Reading a nanobody interface with a putative alkylhydroperoxidase, one candidate at a time

The target, a putative alkylhydroperoxidase from Actinomycetes (possibly a single domain of it): MARIALRDPATMTPRERELYDLFPINLVRAMLVADPDITEAFLRQGNALQNAALSPALRELTILRVAALTGCDYERHHHEPRAKQVGVPDQDIAAATTGDLSALDPTQAALLRYAEECVTQQKADAATFEAARAALGEEGTAIATMLIGHYVLNAIFAENLEVDVDQRPPDWSAADNTGRARREER

The starting binder, a nanobody (VHH): EVQLQASGGGFVQPGGSLRLSCAASGYTAGIVVMGWFRQAPGKEREFVSAIRIVGRIKTYYADSVKGRFTISRDNSKNTVYLQMNSLRAEDTATYYCAPLFSPYGVAEVEEYSYWGQGTQVTVSS

Here is the predicted structure of the unmutated complex.
């Protein structure tokens, strides 16, 4: 169903194979068609965001809201199970995916409203930005803004190339092992 | 919050055409889908048509209107249109537009929580 031929794991170069083995999903097969260096940079940024100082709950709720705003079924397919895995209650997952922000706590609601405006307006209104900054601090707002942009990039790529969802949920254990101890200490 | 203005209703003979408009204003940033529903007196509100306004363009139609109605959008005006052709007496209803803040459950009336003012469509000879 992809609009371009994805890299076939059986014919990958050794460099492509190394990158694919880090996170063996169809999205990586698609990115490798472009360039291995681009693919590596994307994977490193994604891993950094998974381990950044934004809580796992805020991260996953934001990703799910971006997936809904962009209509990206690929992102939702991967991150709905991830949200459950990191302990986000089903009620909050539903709120992020449906856009019922009143069901979320004030910090979550402020962040997701910020995400809505970033995605649909590119620049959030001043009041919305300030509410996010007040709730998250400057570091958290910068991380959240990068996170939103990363998943918009992902949505543009996956949707335009019509990347098929993977048969099984991705294995997040590599990202978890690398960063879990640091996140849990905070 | 979001404000919706539905317009373009009127009286028309069977076989005629009308074009409805729904303009969105106020808070629109979270809107993903715009839907059209209709309600005849004494009946429940029912799905007519919808369109995704972000992401992949996708249109939805109730079986009763497919082939006769066409939904379209003009995102520069925050407006969606419903072109209604080959109108029948059973199309007589108040037509409502409503926003949906996700791409899921597009045809399900219970997924929509805000309803603008309706516009009356009357088809009679």

The site was mostly helical, taking in the target's R65 to R76, T97 and T98, and R113 to Q121. The binder met it mainly with CDR1 and CDR3, while its framework residue E1 formed a salt bridge with the target's R113. Positions are numbered straight along each chain, with no antibody numbering scheme. Every structure and outcome here is a computer prediction, and none was measured in a lab.

The first candidate combined A to T at position 29 in CDR1 with F to N at position 101 in CDR3. A29 lay against the target's E117 and Q121 and had a backbone hydrogen bond to T120, while F101 had one to the target's R65. The result was a predicted looser binder than the starting design, which remained the running best. It could not be placed reliably on the target. Branched threonine may have crowded the space around position 29, but either substitution could have been responsible.

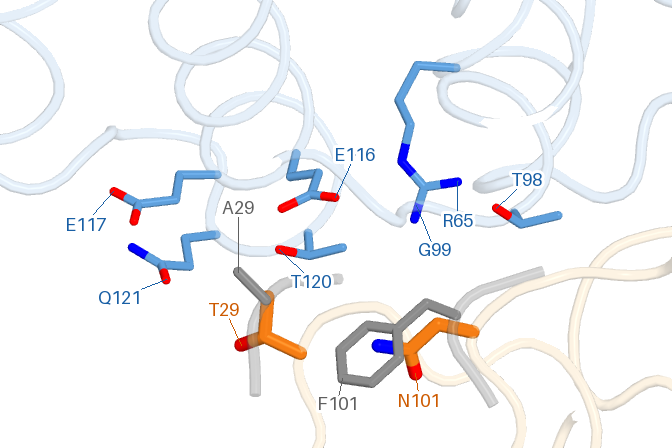
A29T and F101N near the target's R65, E117, T120 and Q121, with old side chains gray, new ones orange and target residues blue. The close-ups each come from a single predicted structure, whose polar contacts are dashed; the text goes by what most predictions agree on, which may be fewer bonds.

Next came G to N at position 30 in CDR1, with Y to F at position 104 in CDR3. G30 had a backbone hydrogen bond to the target's R65, and Y104 rested against the target's R76 and T97, hydrogen bonding to R76. Once both were in the sequence, predicted affinity was lower, and no dependable complex emerged. Phenylalanine lacks tyrosine's hydroxyl, and asparagine needs more room than glycine, so both were plausible causes.

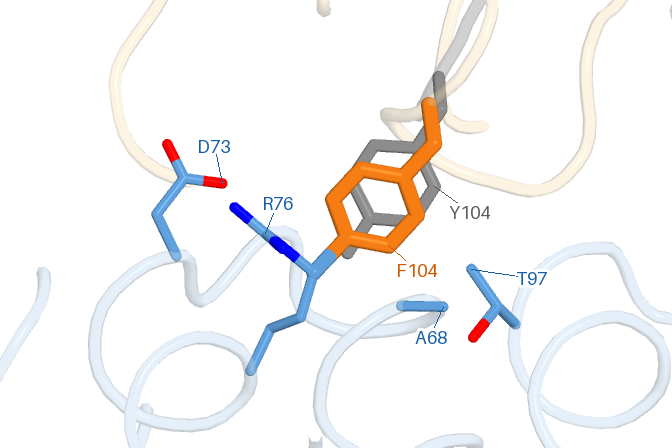
Y104F beside the target's A68, D73, R76 and T97.

Another candidate paired F to Y at position 101 with Y to G at position 104, changing the residue bonded to the target's R65 and the one lying against R76 and T97. The computed consequence for complex formation was a loss. The binder's position became uncertain. Removing an entire aromatic side chain seemed the likelier cause, although the added hydroxyl at 101 was never tested alone.

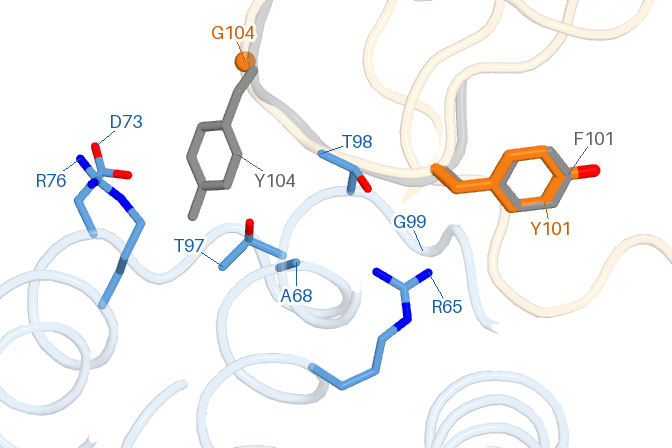
F101Y and Y104G, laid onto the earlier design's pose, near the target's R65, R76, T97 and T98.

G to V at position 55 in CDR2 was tried with P to G at position 103 in CDR3. G55 only grazed the target's T70, and P103 sat against the target's A68. The pair was predicted to be favorable for binding and became the running best. V55 now nestled against T70, and G103 made a backbone-to-backbone hydrogen bond with A68. Valine adds nonpolar surface, and glycine has the backbone NH that proline lacks, so either may have helped.

The neighbors adjusted too. The binder's V54 reached the target's T120, S102 moved from T98 to A68, and Y104 gained a hydrogen bond to the backbone of A67. In CDR1, Y27 lost touch with the target's E117, and G30 lost its bond to R65.

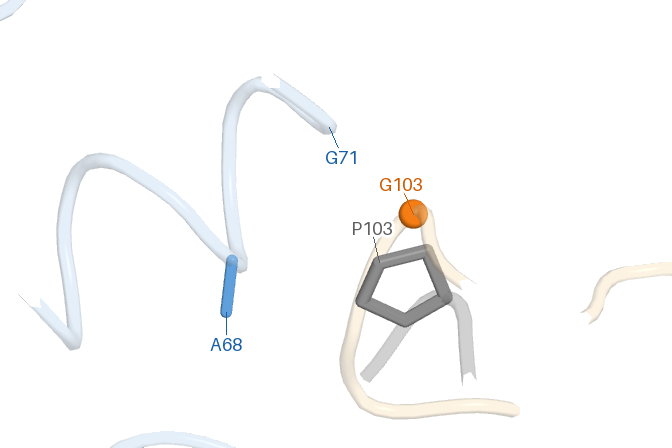
P103G next to the target's A68 and G71.

On that background came Y to Q at position 27 in CDR1. The tyrosine leaned on the target's R113 and hydrogen bonded to E116. When the binder underwent this substitution, its complex was predicted to form less readily, and it had no well-defined placement. Glutamine can also hydrogen bond, which suggested that the ring mattered, perhaps as a flat surface for the arginine and a rigid support for the hydroxyl.

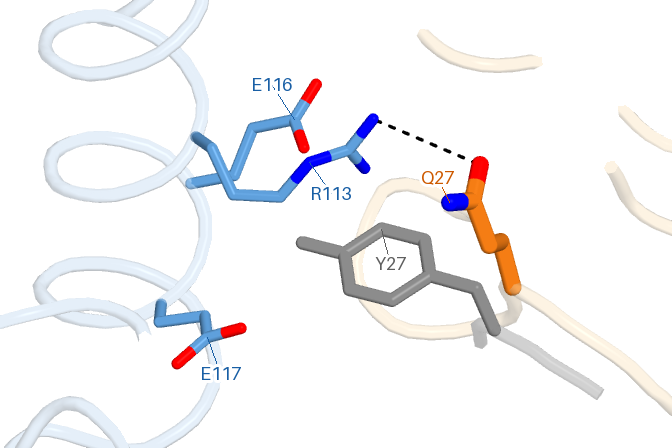
Y27Q among the target's R113, E116 and E117.

The following candidate had A to Y at position 29 and R to H at position 52 in CDR2. A29 touched the target's E117 and held its backbone bond to T120. R52 lay along the target's T70 and hydrogen bonded to the backbone of L69 and T70. The change hurt predicted binding badly, leaving no trustworthy model of the complex. Tyrosine may have been too large for the alanine's place, and histidine lacks arginine's reach and usually its charge, but the two effects could not be separated.

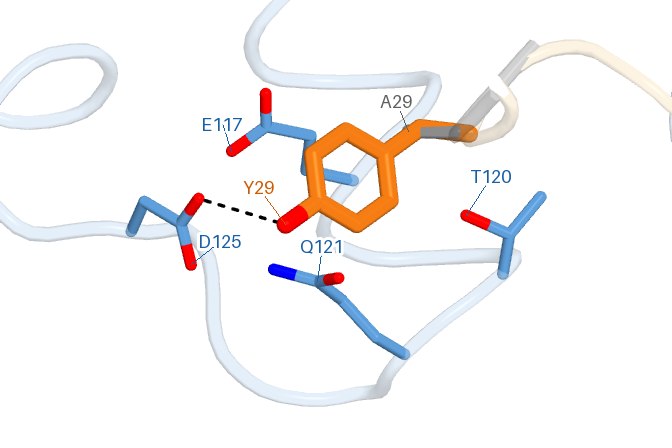
A29Y near the target's E117, T120, Q121 and D125.

G to W at position 103 was then evaluated alone, replacing the glycine whose backbone bonded to that of the target's A68. The resulting binder was predicted to be far looser than the running best and could not be positioned with confidence. Two backbones must come close to share a hydrogen bond, and a bulky indole probably prevented that approach.

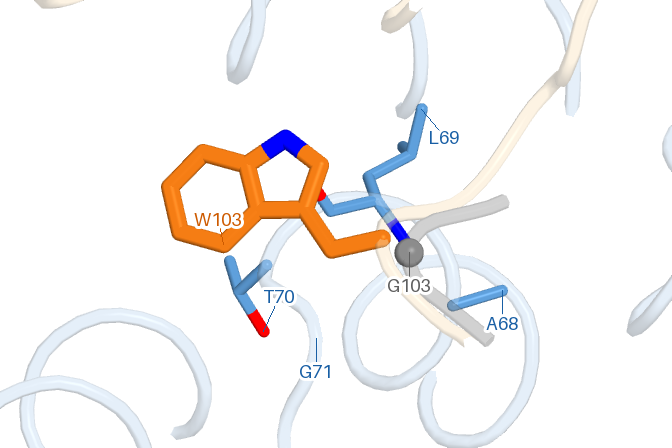
G103W beside the target's A68, L69, T70 and G71.

F to N at position 101 returned, this time with A to T at position 107 in CDR3. F101 still had its backbone bond to the target's R65, while A107 had no consistent contact with the target. With these two in the sequence, predicted affinity was higher, and both were carried forward. N101 kept the bond to R65, T107 likewise made no lasting contact, and the binder's Y104 settled against the target's A67.

These contacts did little to explain the gain, and neither substitution could be credited alone. Asparagine was evidently acceptable at 101 here, which cast suspicion on T29 in the first candidate, although the backgrounds differed.

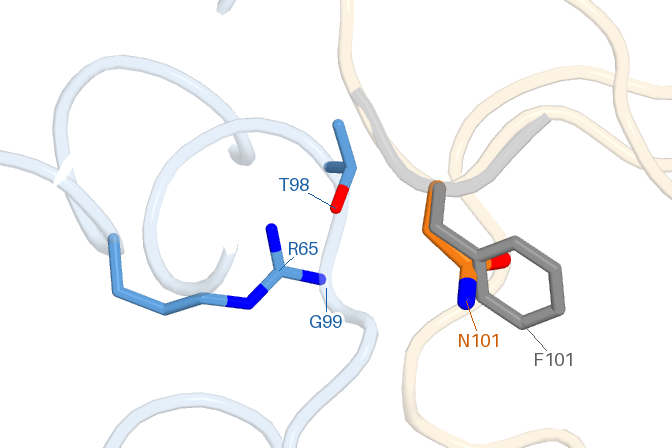
F101N near the target's R65, T98 and G99.

Next was S to G at position 102 in CDR3, where the serine rested against the target's A68. For modelled complex formation, this meant a loss. G102 only brushed the target's A68 and T97. Removing the side chain gave up a little contact and may also have made the loop floppier.

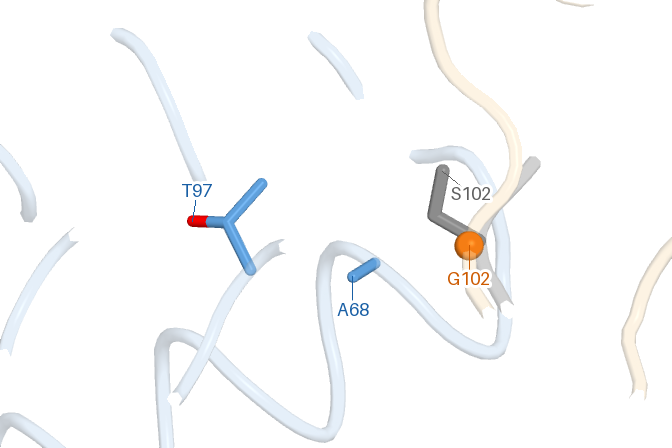
S102G with the target's A68 and T97.

S to D at position 102 replaced the same serine, again starting from its contact with the target's A68. It was predicted to be unfavorable for binding. D102 lay against both A68 and T97, but the binder's Y104 lost its snug contacts with the target's A67 and C72. Taken with the glycine result, this suggested that a small, neutral side chain at 102 helped hold the loop in shape.

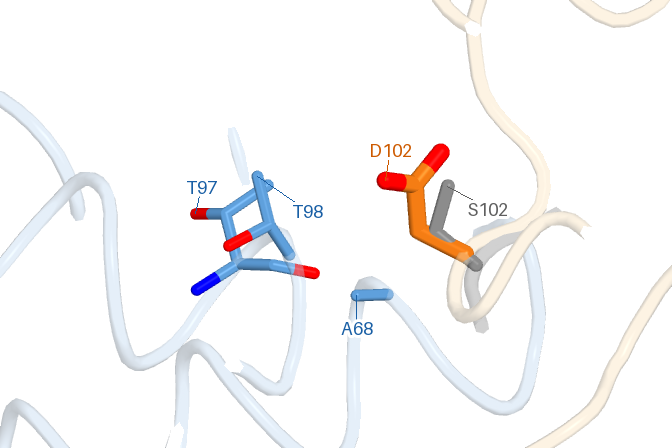
S102D with the target's A68, T97 and T98.

N to D at position 101 altered the residue whose backbone bonded to the target's R65. With this substitution, the complex was expected to form far less readily, and no reliable arrangement was found. An acid near an arginine can look attractive, but the existing bond used the binder's backbone, so the side chain need not have faced that charge. Since neutral phenylalanine and asparagine had both been accommodated, the likely cost was a negative charge with no well-placed partner.

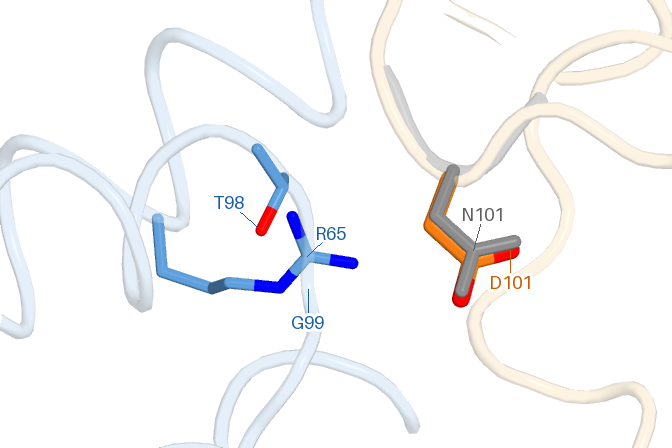
N101D near the target's R65, T98 and G99.

A to G at position 29 was combined with G to D at position 103. A29 touched the target's E117 and bonded to T120, while G103 held the backbone link to the target's A68. The change hurt computed binding severely, and the binder's placement was unresolved. Aspartate may have obstructed the close backbone approach, as tryptophan seemed to, but losing the methyl group at 29 could also have contributed.

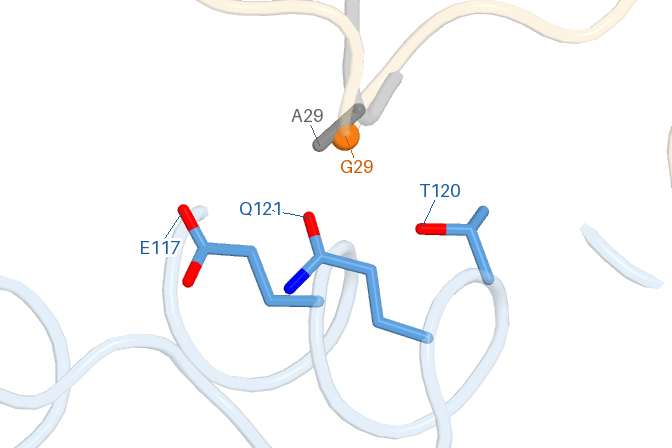
A29G beside the target's E117, T120 and Q121.

Then G to L at position 30 was evaluated, where the glycine made only glancing contact with the target's R65, L69 and E116. The outcome was a much looser predicted binder than the running best, with no convincing bound structure. Light contact apparently did not mean spare room. Leucine may have collided with the target or disturbed a loop shape that depended on glycine.

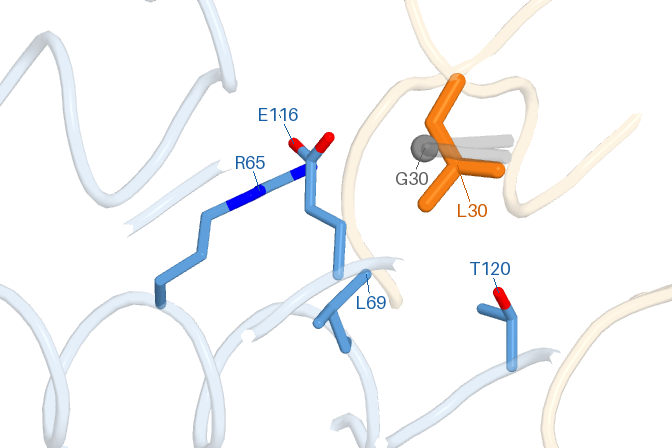
G30L among the target's R65, L69, E116 and T120.

Y to I at position 104 replaced a residue that by now hydrogen bonded to the target's backbone at A67, A68 and C72. It lay against those residues and also G71, D73, R76 and T97. With isoleucine in the sequence, predicted affinity was far lower, and the complex could not be modelled with any certainty. Isoleucine has neither the ring nor the hydroxyl, and the earlier candidates with phenylalanine or glycine here were consistent with a need for both.

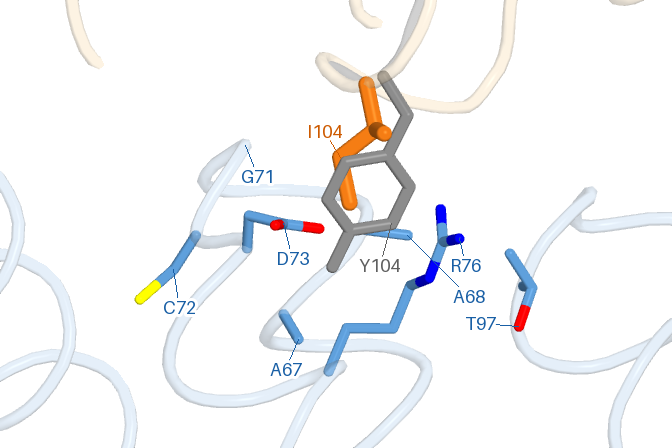
Y104I surrounded by the target's A67, A68, G71, C72, D73, R76 and T97.

V to A at position 32 in CDR1 shortened a side chain that pressed against the target's L69. The predicted consequence for complex formation was a large gain, and the substitution was kept. A32 still touched L69, and the binder's V54 now did too. The binder's Y27 regained the target's E117 and R52 formed a salt bridge with the target's E159, although S102 lost its contact with A68. The smaller side chain probably let CDR1 and CDR2 settle more closely around L69.

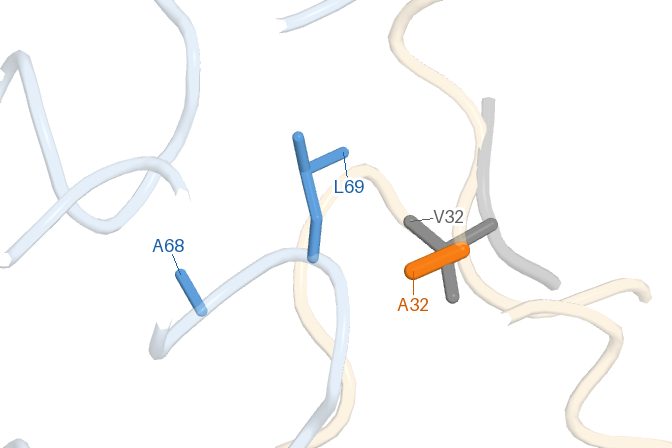
V32A next to the target's A68 and L69.

That candidate was the best overall, carrying V32A, G55V, F101N, P103G and A107T. It was predicted to bind far better than the start, although confidence in its modelled interface was only moderate.

The final sequence: EVQLQASGGGFVQPGGSLRLSCAASGYTAGIAVMGWFRQAPGKEREFVSAIRIVVRIKTYYADSVKGRFTISRDNSKNTVYLQMNSLRAEDTATYYCAPLNSGYGVTEVEEYSYWGQGTQVTVSS

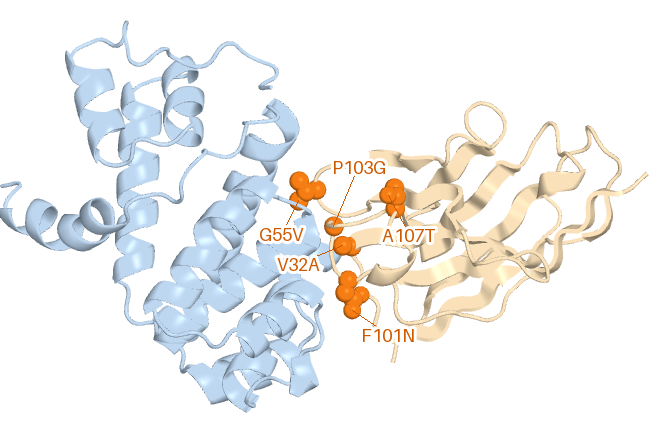
The whole final complex, with the target pale blue, the binder pale orange and the side chains that differ from the start as orange spheres.

The predictions favored a binder that fitted closely around the target's R65 to R76 stretch. In CDR3 that meant tyrosine at 104 for broad contact and hydrogen bonds to the target's backbone, glycine at 103 against A68, serine at 102, and a neutral residue at 101 with its backbone bonded to R65. In CDR1 they favored tyrosine at 27 against the target's R113, E116 and E117, glycine at 30 and alanine at 32. Alanine at 29 also stayed, though its replacements were only tried in pairs.

In the final model, CDR2 supplied the nonpolar V54 and V55 over the target's L69, T70 and I156. The binder's R52 and R56 formed salt bridges with the target's E159 and E162 respectively, although R56 also sat near the like charge of the target's R3. None of these CDR2 residues was varied alone, and the E1 salt bridge to the target's R113 went untested. The predictions argued against bulk at 30 or 103, aspartate at 101 or 102, removing the side chain at 102, and giving up either tyrosine.